Designing a minibinder against ribosomal protein bS6

We start with a helical minibinder of 79 residues, lying against the beta strands of its target, the small ribosomal subunit protein bS6 from a Deltaproteobacteria bacterium.

The target sequence: MLRDYESMVLVTPDLDPEGAKGVIEEIRELVGSAGGEVVRVEEWGLRDLAYPIRKKTRAYYFVLYFRAPGDFVREYERALELKEPVLRYLTIRLEKGIPEPQGEETCSTSTG

The starting design: GEEEEEEGRQFMMAIFDFLTNNGISEIKDKEEAEEMKKEFVRFVKERASKVGSDSPLSEAAKEAKEDPEAFFDRLLEQQ

This is the structural model for those sequences.
């Protein structure tokens, strides 16, 4: 049975934006290999961290919304741990489904 | 508008930072879990006052804002 998940993933600032998106594409393939699907990705851009992670003070913030088997999440997170560009992640199962897209990053960043 | 969107993102980022920095996935002891839950609830309540009902939040963030204790318990069960 597929479940809905929200996963926030922080990617090293050492990559350029194209490189960071490449990491997300690898994650998309990972989810797909388990019979799941990444429904949507929100790109929040490069942001300051409240405190350093591996001596980095910034990170690319991505929020992935995906469907996957419930017991895959452990494998998913283990795979993310092995990806050197991934600094942090947190995956939360959604009870009410994947939220509708509103105020995607493009709207908030284009006026700044 | 833009201010509500940024408020929602900051709230979600703050929750993420708290949980990952304190190692929620590594908690196995009931006393550690209860102590972190008390701190998490206080942390969320202090910040929830700055997030209006119109702020776009994920379902996970909405749950944390509305009932941080239940959210924390459910996240632990997910482990």
């Amino acid at each position: 049975m597929l479940r809905d998940y929200e996963s926030m993933v922080l990617v090293t600032p050492d990559l350029d934006p194209e490189g960071a998106k490449g990491v997300i594409e690898e994650i998309r393939e990972l989810v797909g290999s388990a019979g799941g699907e990444v429904v949507r990705v929100e790109e929040w851009g490069l942001r300051d961290l409240a405190y350093p992670i591996r001596k980095k003070t910034r990170a690319y913030y991505f929020v992935l919304y995906f469907r996957a088997p419930g017991d895959f999440v452990r494998e998913y997170e283990r795979a993310l741990e092995l990806k050197e560009p991934v600094l942090r992640y947190l995956t939360i199962r959604l009870e009410k489904g994947i939220p509708e897209p509103q105020g995607e990053e493009t709207c908030s960043t284009s006026t700044g | 508008g833009e201010e509500e969107e940024e408020e929602g993102r900051q709230f979600m980022m703050a929750i993420f930072d708290f949980l990952t920095n304190n190692g929620i996935s590594e908690i196995k002891d009931k006393e550690e879990a209860e102590e972190m839950k008390k701190e998490f609830v206080r942390f969320v309540k202090e910040r929830a006052s700055k997030v209006g009902s119109d702020s776009p939040l994920s379902e996970a963030a909405k749950e944390a804002k509305e009932d941080p204790e239940a959210f924390f318990d459910r996240l632990l069960e997910q482990q």

The binder's first helix lays M12, M13 and F16 across a patch that includes the target's M8, L10, W44, Y61 and L90. Its third and fourth helices meet the target's stretch from T91 to K96. The structures are predictions, and every verdict on binding is computed from them, not measured. Each round mutates the parent sequence, meaning the best design so far.

We begin with Q78R. In the binder's fourth helix, Q78 hydrogen bonds to the backbone of target T91 and R93 and rests on I92. Predicted binding is essentially unchanged. Arginine trades those contacts for a salt bridge to target E77, apparently an even exchange, and we keep the parent.

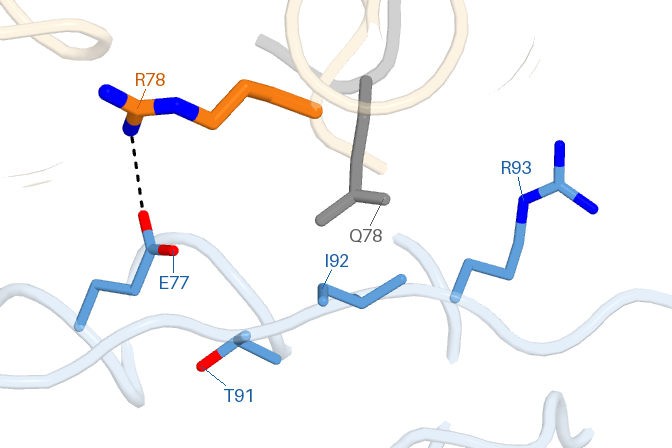
Q78R beside target E77, T91, I92 and R93, with the old side chain gray, the new one orange and target residues blue. Throughout, dashed lines are the polar contacts of just the one model drawn; a bond that most other predictions lack is treated as absent in the text.

Q78Y replaces the same backbone-bonding glutamine with an aromatic ring. Again, computed binding holds level. Tyrosine lies against target I92 and R93 and retains the bond to the R93 backbone. This position seems to accept quite different side chains, and glutamine stays.

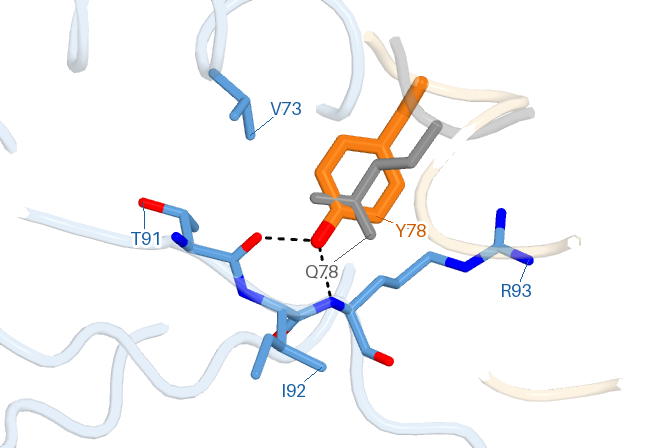
Q78Y with target V73, T91, I92 and R93.

One turn back along the helix comes R74N. The binder's R74 forms a salt bridge with target E95 and bonds to the backbone of R93, while sitting near that residue's positive charge. The mutant is predicted to bind much more tightly. Asparagine keeps the backbone bond and hydrogen bonds to both R93 and E95, and binder E63 gains contacts with target L94 through K96. A short, neutral amide probably satisfies both charged neighbors without repelling either. This becomes the parent sequence.

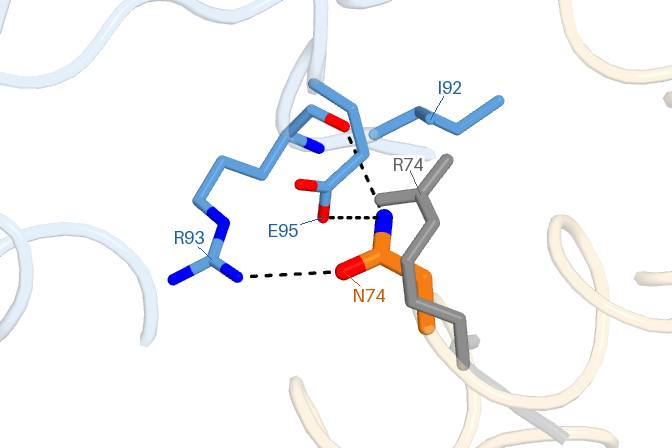
R74N with target I92, R93 and E95.

Now A60S, in the third helix. The binder's A60 nestles against target E6 and I92, and its backbone bonds to that glutamate. Computed binding goes down sharply. Serine makes a hydrogen bond to target E6, but neighboring binder E59 loses its backbone bonds to target E6 and Y65. Even one added hydroxyl seems to disturb a close fit.

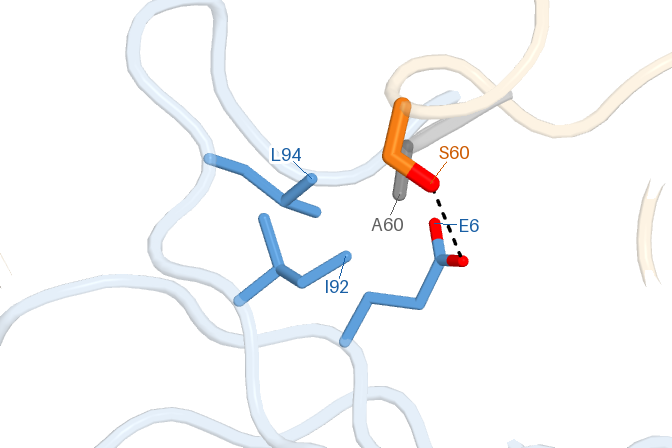
A60S with target E6, I92 and L94.

A60K puts a long, positive side chain in that spot between target E6 and I92. Predicted binding is far weaker. Lysine touches only I92, and the hydrogen bonds from binder S58 and E59 disappear. Binder D17 finds new partners elsewhere, which suggests that the binder shifts to make room. Alanine remains.

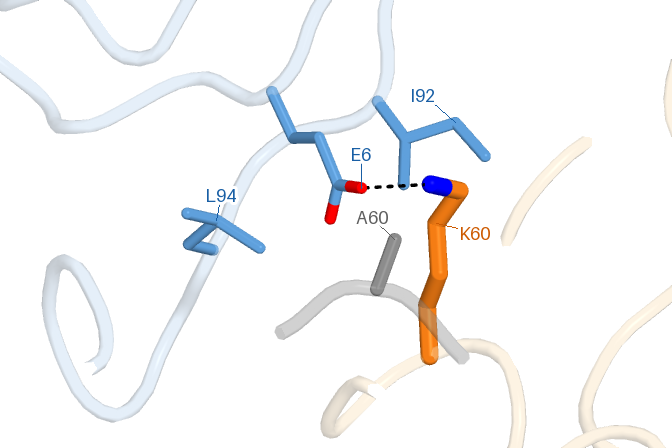
A60K with target E6, I92 and L94.

With I24Y we move to the loop after the binder's first helix, where isoleucine only grazes target L90. The mutation is computed to be favorable. Tyrosine settles against L90, its larger ring probably covering hydrophobic surface that isoleucine could hardly reach. We carry Y24 forward.

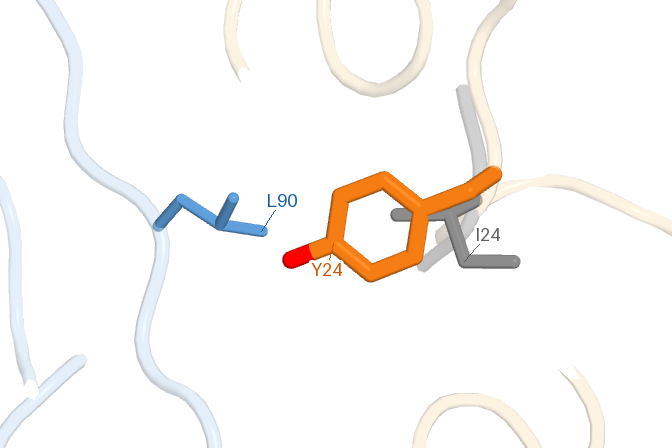
I24Y with target L90.

L19I changes a first-helix leucine that also leans on target L90. This variant is predicted to bind more weakly. The contact survives, so the cause is not obvious. Isoleucine branches close to the backbone, which may suit the helix or the local fit less well.

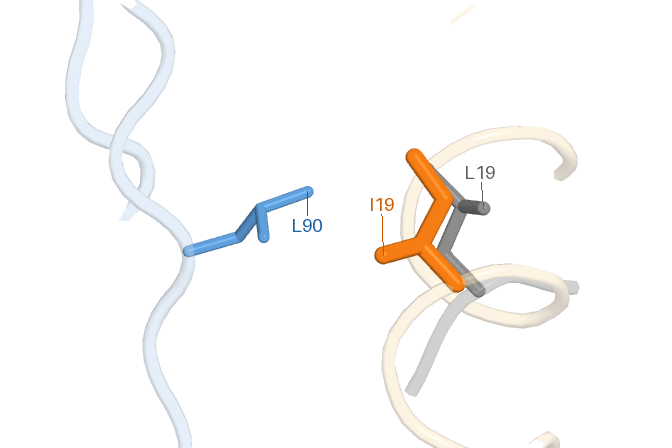
L19I with target L90.

Next is Q10H, at a first-helix position that just brushes target R47. Computed binding scarcely moves. Histidine makes the same glancing contact, as we might expect at the rim of an interface, and the parent stands.

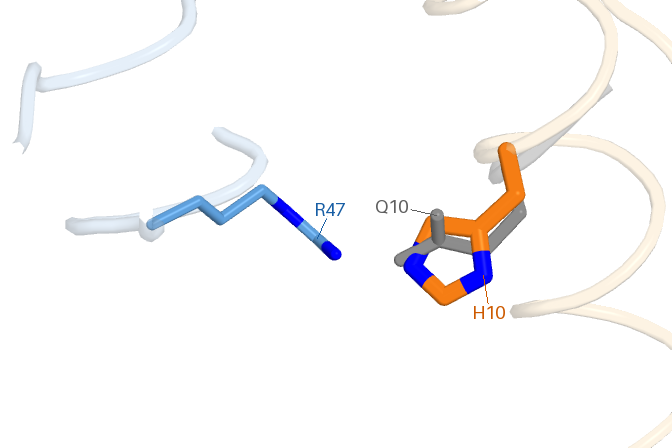
Q10H with target R47.

E59Y alters a third-helix glutamate that lies against target Y65, L94 and P99 and bonds through its backbone to target E6 and Y65. The mutation is computed to be unfavorable. Tyrosine keeps the packing and adds a hydrogen bond to target R40, but the backbone bond to Y65 is gone. The ring may pull this segment slightly out of position.

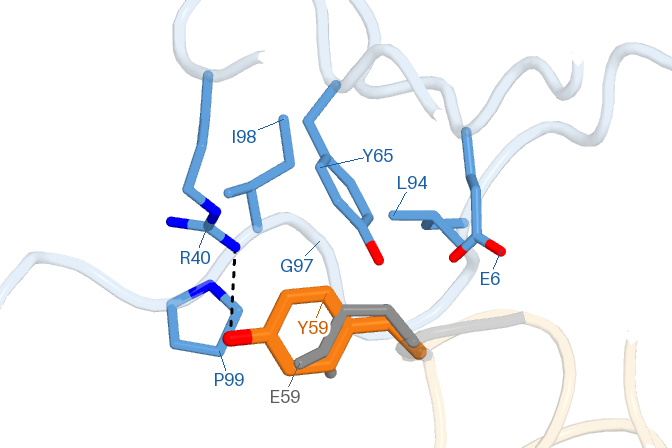
E59Y with target E6, R40, Y65, L94, G97, I98 and P99.

L75A shortens a fourth-helix leucine that only skims target L90, T91 and I92. Predicted binding is much weaker. Alanine keeps just a faint contact with I92, and binder N74 no longer rests on target E95. Such small changes hardly explain the drop. Perhaps leucine supports the binder's own fold and holds this helix in place.

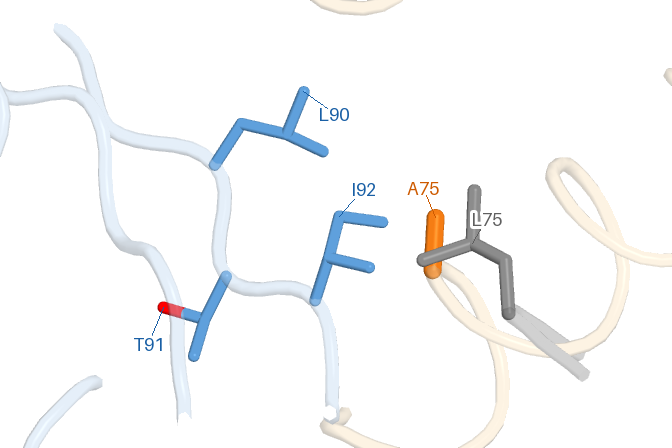
L75A with target L90, T91 and I92.

L19V returns to the binder leucine lying on target L90. Computed binding goes down. Valine still reaches L90, and binder D17 picks up target Y51. Both isoleucine and valine branch at the beta carbon, so their shared result hints that leucine's shape matters here.

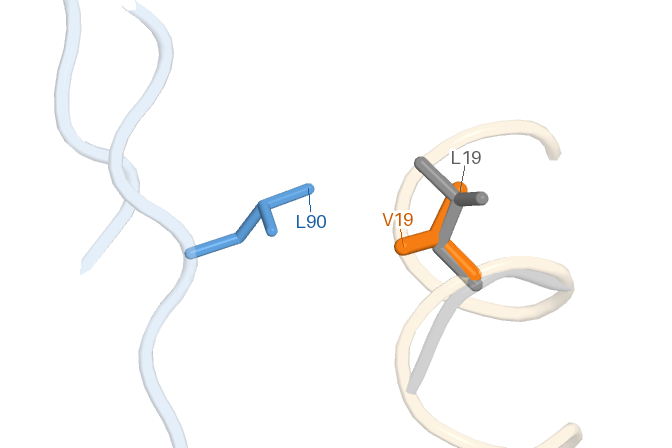
L19V with target L90.

E63F/F71E changes two binder residues at once. E63 lies along target L94 and E95 and bonds to the backbone of E95 and K96, while F71 covers I92. The pair is computed to be strongly unfavorable. The binder cannot be placed reliably, so we have no new contacts to read. Phenylalanine cannot make those side-chain hydrogen bonds, and glutamate would put charge against a hydrophobic surface, but we cannot separate the effects.

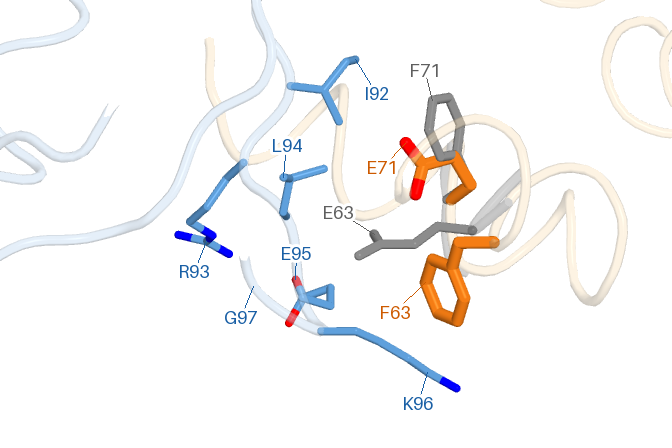
E63F/F71E laid onto the parent's pose, with target I92, R93, L94, E95, K96 and G97.

In E6W/Q78L, the binder's E6 starts with a salt bridge to target R47, and Q78 with its bonds to the T91 and R93 backbone. The double mutant is predicted to bind far more weakly. Tryptophan now leans on R47, and leucine on target Y5, I92 and R93. The polar bonds are gone, and binder M13 and T20 lose contacts too. The first helix may be displaced, though neither mutation is tested alone.

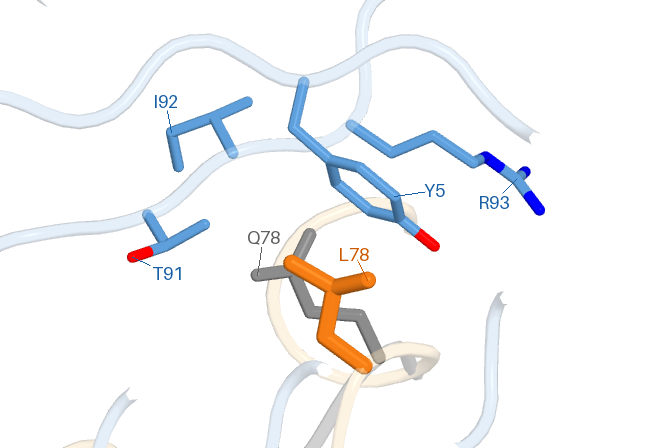
Q78L, from the E6W/Q78L pair, with target Y5, T91, I92 and R93.

M13L concerns the binder methionine that spans target W44, R47 and Y61. Computed binding falls steeply. Leucine keeps W44 and Y61 and touches M8, but loses R47. Methionine's long, flexible, unbranched chain probably fits among these large side chains in a way leucine cannot.

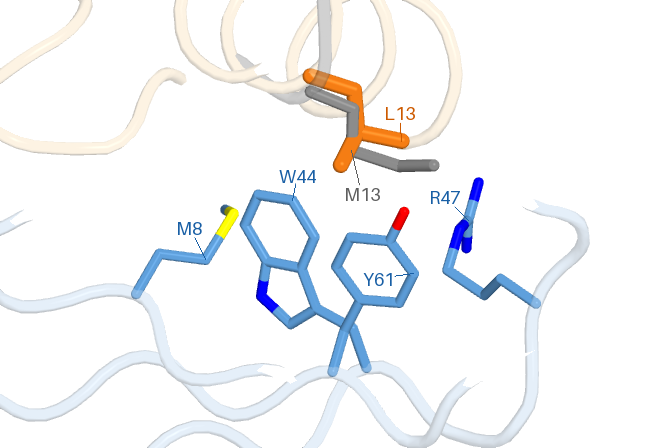
M13L with target M8, W44, R47 and Y61.

Then comes R9K/S25K. The binder's R9 rests on target W44 near the like charge of R47, while loop residue S25 has no lasting target contact. Predicted binding is stronger. K9 has the same neighbors as the arginine did, and K25 forms a salt bridge with target E77 and lies against Y89. Those new contacts are a plausible explanation, but the gain belongs to the pair, and both enter the parent sequence.

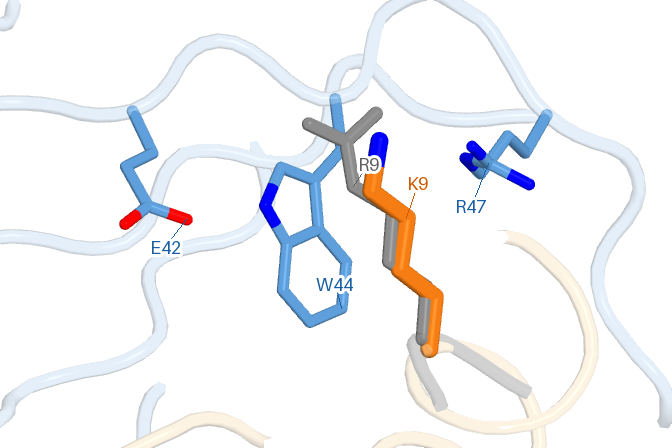
R9K, from the R9K/S25K pair, with target E42, W44 and R47.

A60I tries a larger hydrophobic residue where the binder's alanine meets target E6 and I92. It is computed to be highly unfavorable. Isoleucine adds a contact with target L90, but binder S58 loses its bond to target E6, and E59 loses its hold on Y65. Polar, charged and hydrophobic replacements have each disrupted the neighboring bonds, which points to a lack of space.

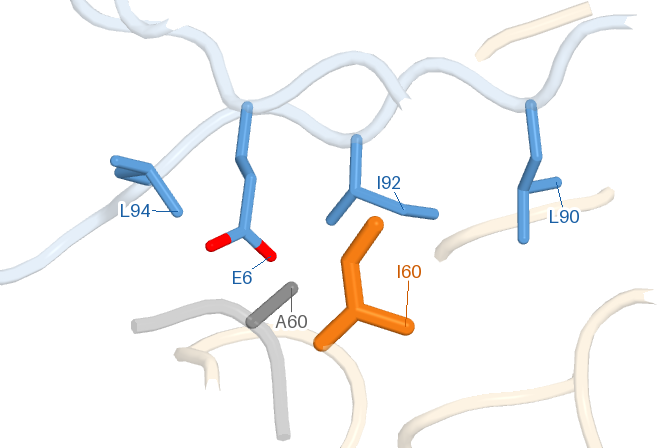
A60I with target E6, L90, I92 and L94.

N21Q lengthens a first-helix residue that hydrogen bonds to target R88. Predicted binding stays about the same. Glutamine gives up the bond and rests on target Y51 instead, apparently at little cost, and we retain asparagine.

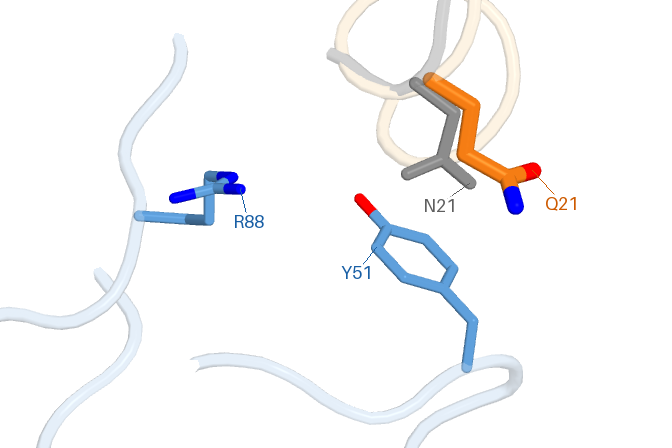
N21Q with target Y51 and R88.

L75K/E77D changes two lightly engaged residues in the binder's fourth helix, with L75 near target L90 through I92 and the binder's E77 near R93. Computed binding goes down. Lysine bonds to the T91 backbone and contacts I92, aspartate stays marginal, and binder K25 slips off target Y89. A structural role for leucine would fit this result and L75A, although aspartate, a poor helix former, could also contribute.

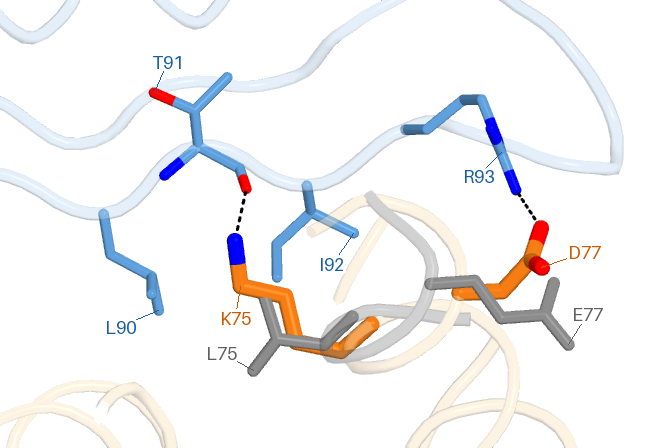
L75K/E77D with target L90, T91, I92 and R93.

F71V shrinks the binder's ring that covers target I92. There is no real change in predicted binding. Valine still contacts I92, while binder N74 trades its bond to the R93 backbone for one to target E95. A smaller hydrophobic group seems sufficient, and the parent stays.

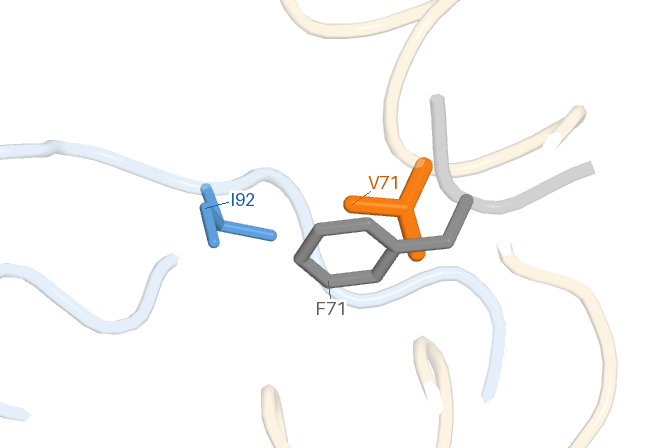
F71V with target I92.

The best design overall therefore carries R9K/I24Y/S25K/R74N. It is predicted to bind much more tightly than the starting design, and its interface is modelled with confidence.

The final sequence: GEEEEEEGKQFMMAIFDFLTNNGYKEIKDKEEAEEMKKEFVRFVKERASKVGSDSPLSEAAKEAKEDPEAFFDNLLEQQ

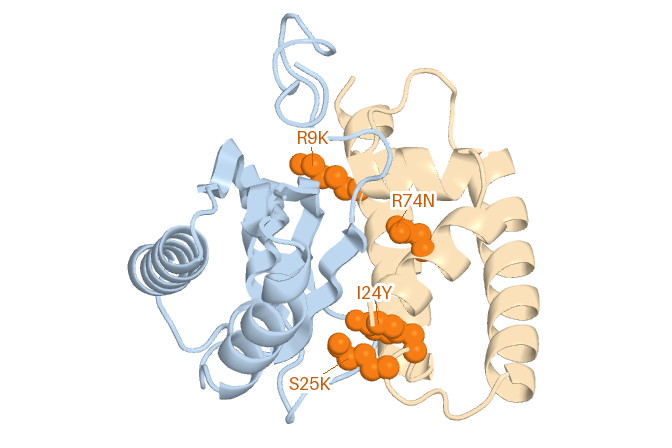
The final complex, with the target pale blue, the binder pale orange and side chains that differ from the start as orange spheres.

So what does this target want? The predictions favor a hydrophobic first helix, with the binder's flexible M13 among target W44, R47 and Y61, leucine at 19 on L90, and tyrosine at 24 reaching that same residue. Binder F16 also lies centrally, though it is never varied. Lysines at binder positions 9 and 25 are favored together, with the latter reaching target E77.

Along the target's T91 to K96 stretch, the predictions favor neutral asparagine at binder position 74, between R93 and E95. They favor keeping the binder's small A60 and its E59, with their backbone bonds to the target, along with L75. Binder position 71 accepts either phenylalanine or valine, and positions 10, 21 and 78 tolerate the single changes tried.

The predictions argue against anything larger than alanine at binder position 60, beta branching at 19, leucine at 13, tyrosine at 59 and alanine at 75. Keeping the binder's E6 and E63 is prudent, although each is changed only as part of a pair. Above all, they warn against adding a contact at the expense of the hydrogen bonds around it.